# Side-chain replacements in a minibinder against a YdhG-like protein

The starting design is an 83-residue minibinder that lays its first helix across a bacterial YdhG-like domain-containing protein, with a little support from its second helix. All structures and binding outcomes here come from computation, not from experiment.

Target sequence: MNASEQIDQLIERTADWRGKTLASVRKIILEADKEIVEEWKWMGSPVWSRDGIIAVGNPHKGKVKLTFMYGAKLADPDKLFNAGFEGNERRAIDFFEGDKVNARALKDLIRAAVEYNQARKPTKAPAAKAKKAATAKKAGKR

Starting design: MSARERRKERLLRPLRSEFLRLKERLMDIYVDYLLALDDYARAGGGEERERARRRAERAGRKLRAGEREYERFLARVEPVERM

Co-folded model of the target and the binder:
């Protein structure tokens, strides 16, 4: 069973407002960027990734939590983050019963997280050295 | 609903609540571990990389302890699920 099918089943078996909220959040995430992939990770958790993990979403007791890996590094002009402040870099959105999901604001935040991942490719000395060597070889051809 | 199904549900309900609380706490440990791995991948060399490696190892120990806690929880759930 693939990750998307496992997320389908999680939403289905969460037969209350949390399942509906998680489904709405999932739809908004996938609409924000067509190259976002779904994963099924630790303890049966939906994960959304593009060039690294963007966010993890879970139904919890009395809430749905969406945790952004580098939320503290993202501009949050609509003040969506309301949890996870004990973390230096992670931030979260706790959705409670009756909350409306602000689709435009959430899409903006997801796109900011994608951009942050893309700007921060891992730097390893062998990869950086190989890239510099290729550039030096090209330049030396004159 | 049979009497056996009712007894099973009475036993499962608090375990579901316990699972949700456990999962929420352990997910923070998991995210912190992933952040430590990313710090290690971004580290240059020498002492910076060695410090990043040690931070990742500490976070990994917390994650493995959390995984053992989860495994113990599952061992408590299994007999109830098989009722």
């Amino acid at each position: 069973m693939n990750a998307s099918e496992q997320i389908d089943q999680l939403i289905e078996r969460t037969a209350d407002w949390r399942g509906k909220t998680l489904a709405s959040v999932r739809k908004i995430i996938l609409e924000a960027d067509k190259e976002i992939v779904e994963e099924w990770k630790w303890m049966g958790s939906p994960v959304w990734s593009r060039d690294g993990i963007i966010a993890v979403g879970n139904p919890h007791k009395g809430k749905v939590k969406l945790t952004f890996m580098y939320g503290a590094k993202l501009a949050d002009p609509d003040k969506l983050f309301n949890a996870g402040f004990e973390g230096n870099e992670r931030r979260a959105i706790d959705f409670f019963e009756g909350d409306k999901v602000n689709a435009r604001a959430l899409k903006d935040l997801i796109r900011a997280a994608v951009e942050y991942n893309q700007a921060r490719k891992p730097t390893k000395a062998p990869a950086a050295k190989a890239k510099k060597a290729a550039t030096a070889k090209k330049a030396g051809k004159r | 609903m049979s009497a056996r199904e009712r007894r099973k549900e009475r036993l499962l309900r608090p375990l579901r609540s316990e699972f949700l609380r456990l999962k929420e706490r352990l997910m923070d440990i998991y995210v912190d571990y992933l952040l430590a791995l990313d710090d290690y991948a971004r580290a240059g060399g020498g002492e910076e990389r060695e410090r990043a490696r040690r931070r990742a190892e500490r976070a990994g120990r917390k994650l493995r302890a959390g995984e053992r806690e989860y495994e113990r929880f599952l061992a408590r759930v299994e007999p109830v699920e098989r009722m």

At one end of helix 1, binder Phe19, Lys23 and Leu26 gather around target Met43. Midway along, binder Asp28 and Asp32 pair with target Arg90, and farther on, binder Leu34 and Leu35 meet target Met69. Each variant is made from the running best and compared with it, and its replacements carry forward only where stated.

## 1. Arginine 21 to aspartate

Changing arginine 21 to aspartate is expected to enhance affinity. On helix 1, the arginine holds a positive charge near target Lys61, whereas aspartate rests against that lysine in a salt bridge. Exchanging repulsion for attraction probably explains the gain, and this variant becomes the running best.

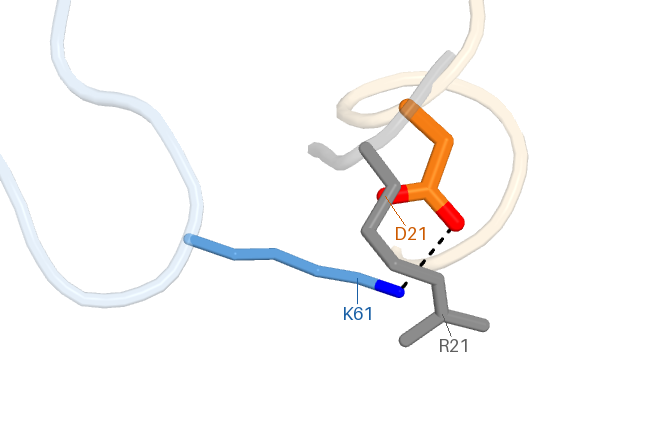
Arginine 21 (gray) to aspartate (orange), with target Lys61 (blue). Throughout, dashed lines are the polar contacts of just the one model drawn; the discussion ignores those that don't recur across predictions.

## 2. Tyrosine 40 to tryptophan

Converting tyrosine 40 to tryptophan leaves predicted affinity about the same. Neither ring makes a lasting contact with the target from this helix 1 position.

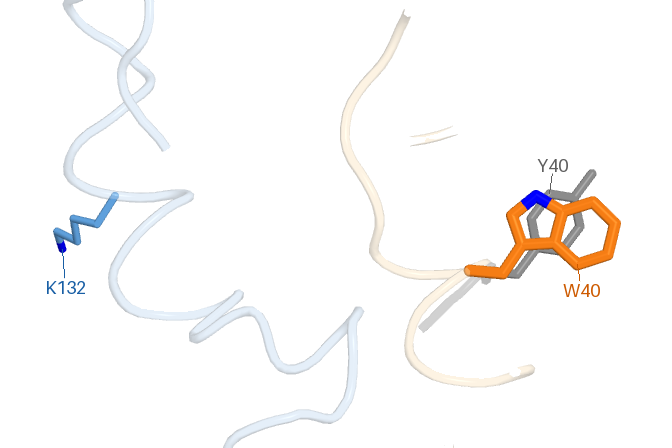
Tyrosine 40 to tryptophan, with target Lys132.

## 3. Methionine 27 to glutamate

The replacement of methionine 27 to glutamate is predicted to destabilize the complex. Methionine, in mid-helix 1, lies against target Trp42 and Met43, while glutamate hydrogen-bonds to target Asn58 and His60. Those bonds may not repay the lost nonpolar contact and the cost of stripping water from a carboxylate.

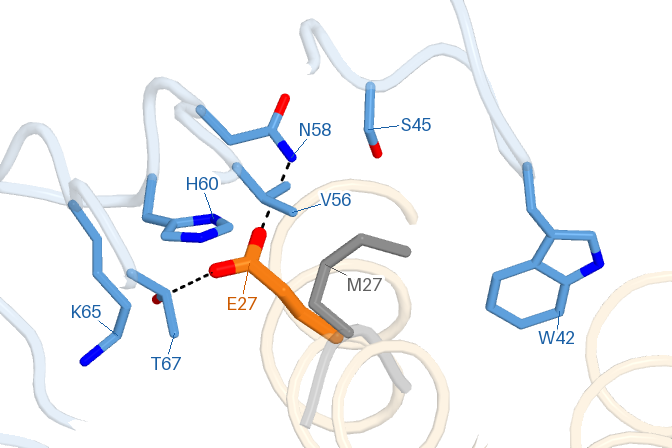
Methionine 27 to glutamate, with target Trp42, Asn58 and His60.

## 4. Leucine 26 to phenylalanine, valine 31 to glutamine

A variant combining leucine 26 to phenylalanine with valine 31 to glutamine is predicted to bind worse. Phenylalanine keeps target Met43 and adds Trp42. Glutamine keeps target Met69 and Arg90, adding contact with Thr67 and a hydrogen bond to Arg90. More contacts evidently need not help, and an amide may suit this site less than valine's methyl groups.

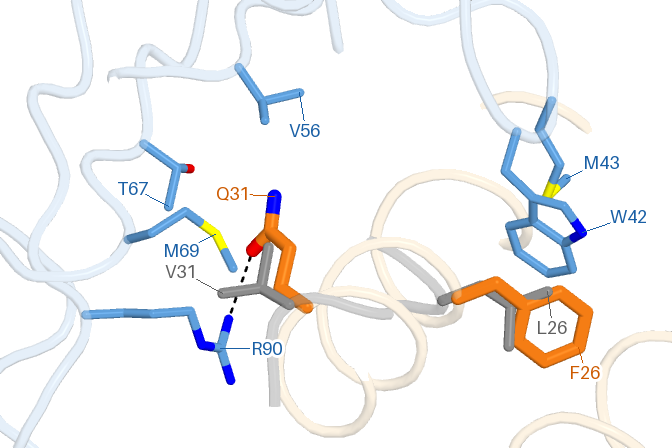
Valine 31 to glutamine and leucine 26 to phenylalanine, with target Trp42, Met43, Met69 and Arg90.

## 5. Leucine 26 to phenylalanine, tyrosine 40 to leucine

Pairing leucine 26 to phenylalanine with tyrosine 40 to leucine is expected to preserve affinity. The binder shifts, and phenylalanine again spans target Trp42 and Met43, while position 40 stays out of contact. This suggests, without isolating it, that glutamine is the liability in variant 4.

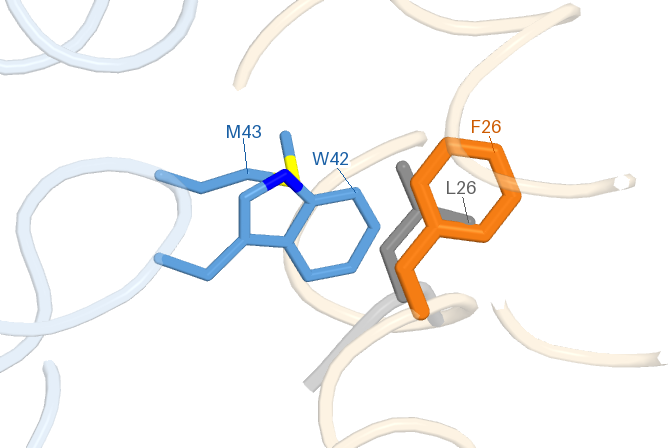
Leucine 26 to phenylalanine, with target Trp42 and Met43.

## 6. Arginine 49 to aspartate

Switching arginine 49 to aspartate has little effect on predicted stability. On helix 2, arginine has no regular partner, and aspartate forms a salt bridge with target Lys129. Such a peripheral pair may be largely screened by water.

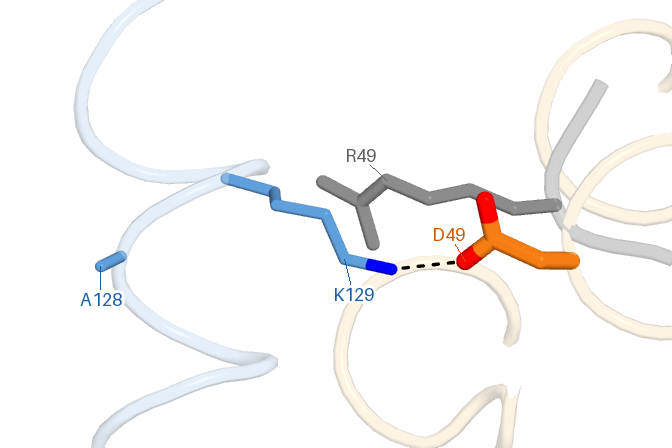
Arginine 49 to aspartate, with target Ala128 and Lys129.

## 7. Lysine 23 to methionine, tyrosine 40 to glutamate

Together, lysine 23 to methionine and tyrosine 40 to glutamate are predicted to destabilize the complex severely. The variant cannot be placed reliably, so its contacts are unknown. Lysine hydrogen-bonds to target Asn58 and the backbone of Met43 and Gly44, which methionine's side chain cannot reproduce. That loss is the likelier cause, although the new charge at position 40 may contribute.

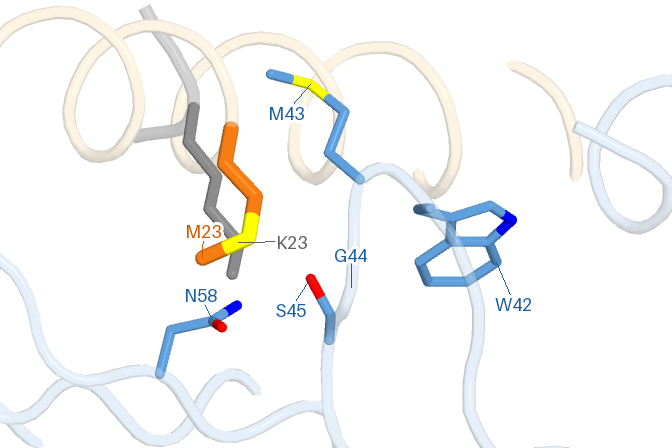
Lysine 23 to methionine, overlaid on the running best's pose, with target Met43, Gly44 and Asn58.

## 8. Leucine 35 to glutamine

Changing leucine 35 to glutamine is expected to reduce affinity sharply. Leucine nestles against target loop residues Met69, Tyr70 and Glu89. Glutamine retains these neighbors and hydrogen-bonds to target Glu89, Arg90 and the Met69 backbone. The site appears to reward a hydrophobic side chain far more than added hydrogen bonds.

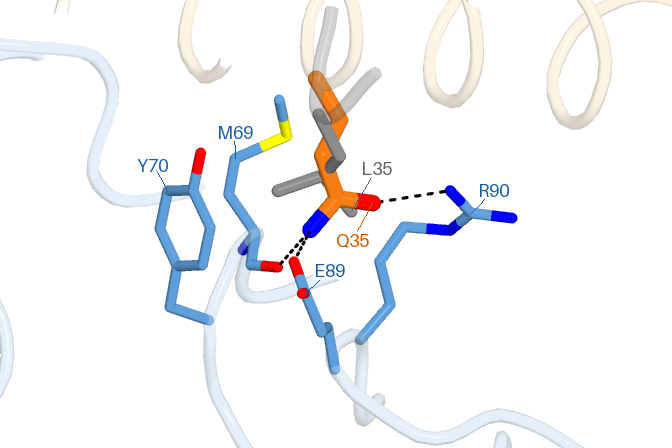
Leucine 35 to glutamine, with target Met69, Tyr70, Glu89 and Arg90.

## 9. Leucine 26 to isoleucine, methionine 27 to glutamate

With leucine 26 to isoleucine and methionine 27 to glutamate, the design is predicted to bind worse. Isoleucine maintains contact with target Met43. Glutamate touches target Val56 and again trades Trp42 and Met43 for bonds to Asn58 and His60. Since it is unfavorable alone, it probably accounts for the decline.

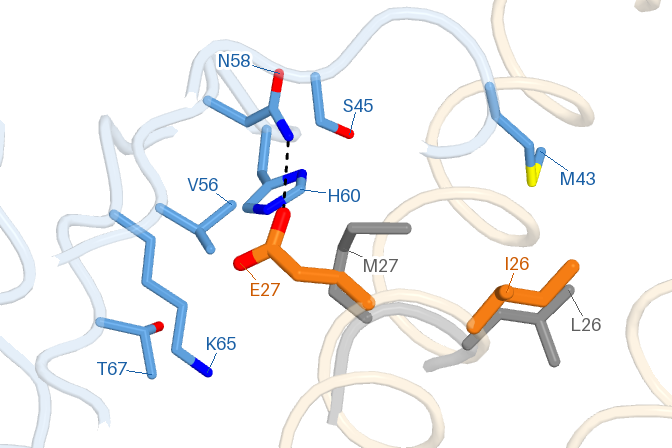
Methionine 27 to glutamate and leucine 26 to isoleucine, with target Met43, Val56, Asn58 and His60.

## 10. Aspartate 39 to leucine, glycine 66 to alanine

Aspartate 39 to leucine and glycine 66 to alanine are jointly predicted to stabilize the complex. Neither original residue steadily engages the target. In a shifted pose, leucine meets target Tyr70, while alanine on helix 2 only grazes target Trp42. Both added nonpolar contact and higher helix propensity could help, and their shares cannot be separated. This variant becomes the running best.

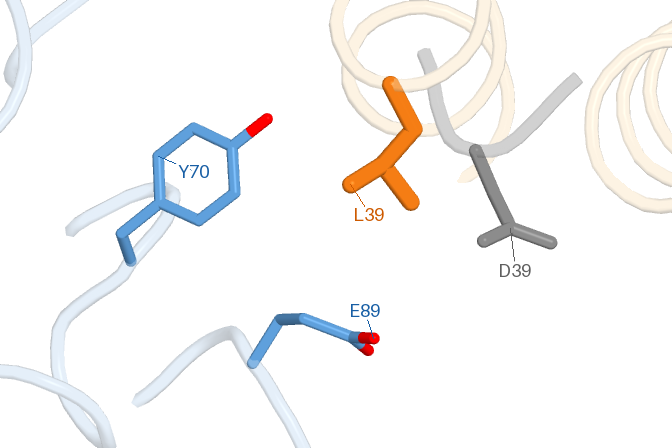
Aspartate 39 to leucine, with target Tyr70 and Glu89.

## 11. Leucine 22 to valine, glutamate 67 to tryptophan

Combining leucine 22 to valine with glutamate 67 to tryptophan is expected to reduce affinity greatly. In the running best, Leu22 reaches target Met43, but the shorter valine does not. On helix 2, tryptophan keeps glutamate's contact with target Trp42 and adds Met43. Either the lost leucine contact or crowding by the large ring could be responsible.

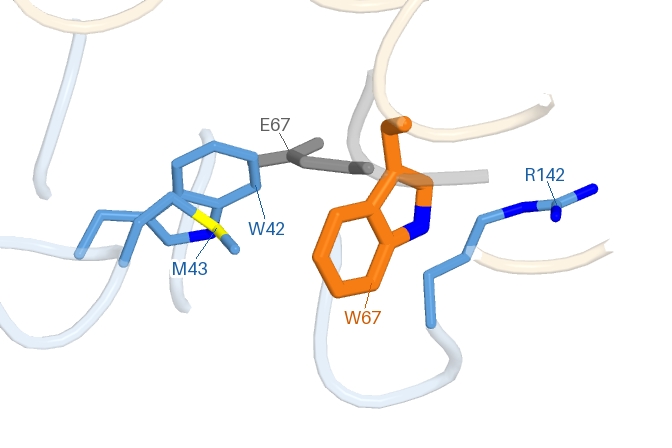
Glutamate 67 to tryptophan, with target Trp42 and Met43.

## 12. Leucine 22 to glutamate

The single replacement leucine 22 to glutamate yields a design predicted to bind far worse. Its contact with target Met43 disappears, and the binder moves. Valine loses the same contact, so this position seems to need both reach and nonpolar character.

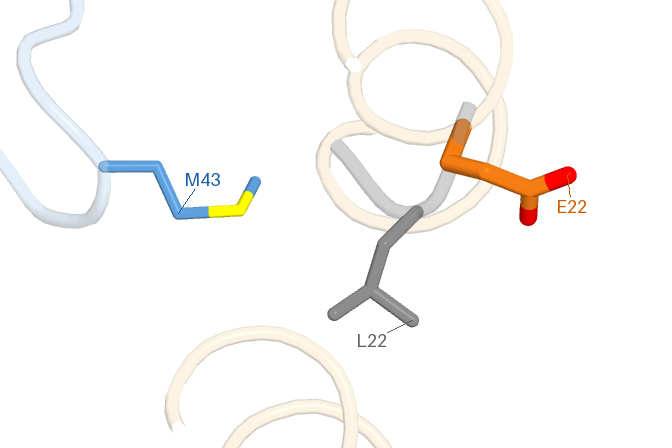
Leucine 22 to glutamate, with target Met43.

## 13. Aspartate 32 to threonine, glutamate 67 to lysine

After aspartate 32 to threonine and glutamate 67 to lysine, expected affinity is essentially unchanged. Threonine substitutes a hydrogen bond for the salt bridge to target Arg90. Lysine still leans on target Trp42 and also reaches Lys137. Both positions seem tolerant, unless opposing effects cancel.

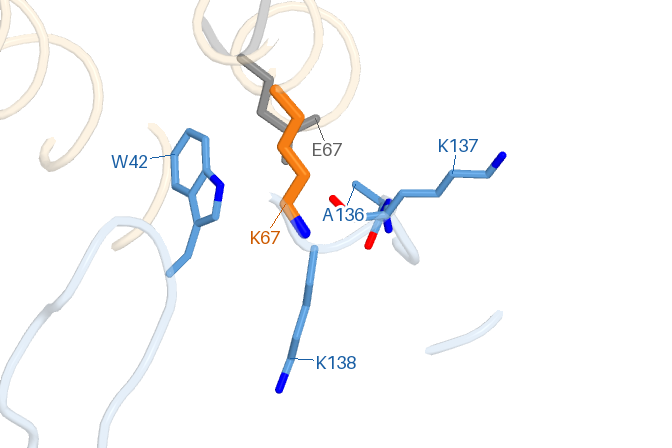
Glutamate 67 to lysine, with target Trp42 and Lys137.

## 14. Aspartate 28 to proline, leucine 35 to isoleucine

The variant carrying aspartate 28 to proline and leucine 35 to isoleucine is predicted to bind better. Proline gives up the salt bridge to target Arg90 and scarcely reaches it. Isoleucine keeps target Met69, Tyr70 and Glu89 and adds Arg90 while remaining hydrophobic. It may fit more snugly, but neither replacement is tested alone, and the contacts do not explain why a usually helix-disrupting proline is accommodated. Both enter the running best.

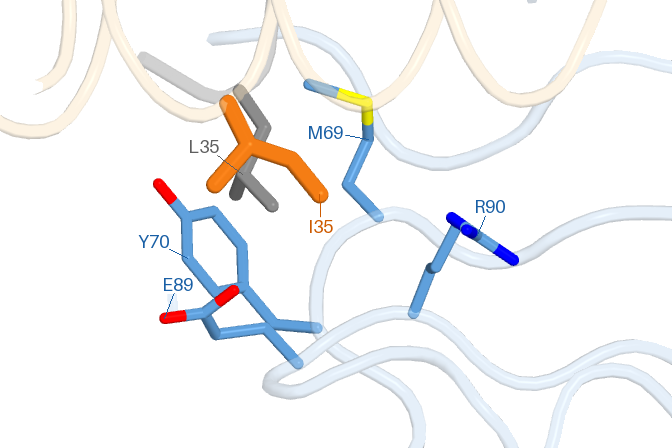
Leucine 35 to isoleucine, with target Met69, Tyr70, Glu89 and Arg90.

## 15. Tyrosine 30 to alanine

Changing tyrosine 30 to alanine is predicted to destabilize the complex. The helix 1 ring covers target strand residues Lys41 and Trp42, whereas alanine reaches only Trp42. Binder Leu26, Leu63 and Glu67 also lose that tryptophan, although Met27 and Leu34 gain it, suggesting that the ring organizes the surrounding packing.

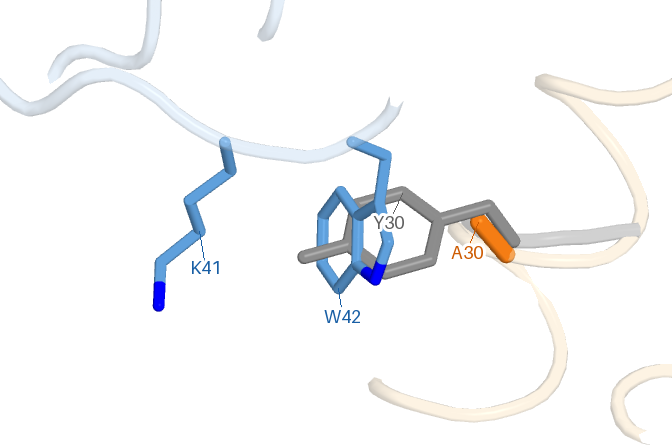
Tyrosine 30 to alanine, with target Lys41 and Trp42.

## 16. Serine 17 to asparagine, arginine 42 to phenylalanine

Serine 17 to asparagine, together with arginine 42 to phenylalanine, is expected to reduce affinity. Asparagine loses serine's hydrogen bonds to target Lys61. At the far end of helix 1, phenylalanine touches target Arg120 and Pro122 but forfeits arginine's bonds to the backbone of target Asp51, Asn117 and Arg120. The pose changes, and either lost anchor could be the cause.

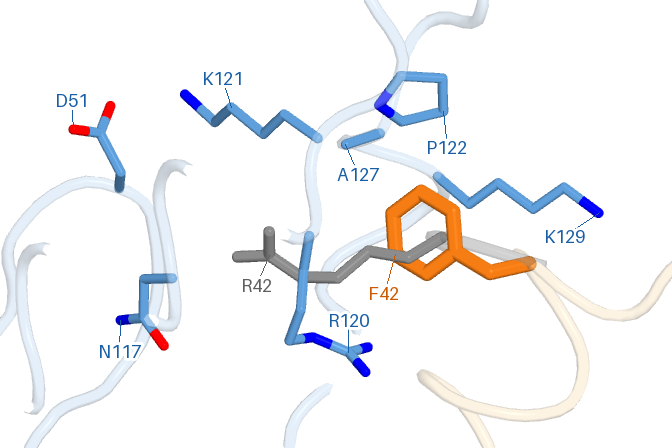
Arginine 42 to phenylalanine, with target Asp51, Asn117, Arg120 and Pro122.

## The final design and the target's preferences

The best design overall is variant 14, which is predicted to bind far better than the start. It carries Asp21, Pro28, Ile35, Leu39 and Ala66, and its interface is modelled with confidence.

Final design: MSARERRKERLLRPLRSEFLDLKERLMPIYVDYLIALDLYARAGGGEERERARRRAERAGRKLRAAEREYERFLARVEPVERM

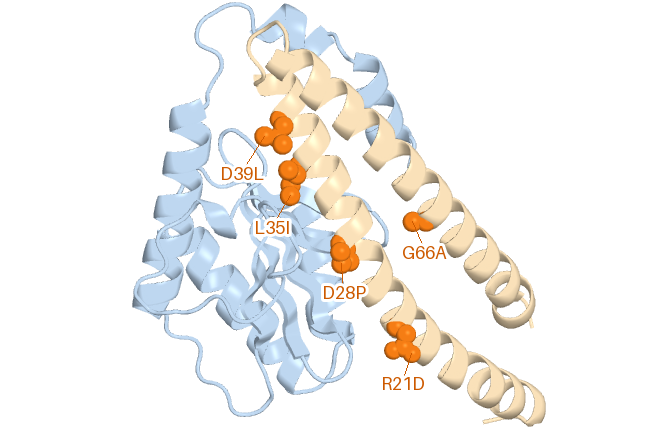
The final complex, with the target pale blue, the binder pale orange and side chains that differ from the start as orange spheres.

The predictions favor a first helix that covers two largely nonpolar patches. Around target Trp42 and Met43, they prefer binder Leu22, the ring of Tyr30, and methionine over glutamate at 27. Around target Met69 and Tyr70, they prefer a branched hydrophobic side chain at binder position 35. Support for Ile35 with Pro28, and for Leu39 with Ala66, comes only as pairs.

The favored polar contacts include an acid at binder position 21 facing target Lys61 and, on evidence from paired replacements, hydrogen bonds from binder Ser17, Lys23 and Arg42. Binder positions 40 and 49 appear to matter little. The predictions argue against arginine at 21, glutamate at 22 or 27, alanine at 30 and glutamine at 35, even where a replacement brings new hydrogen bonds.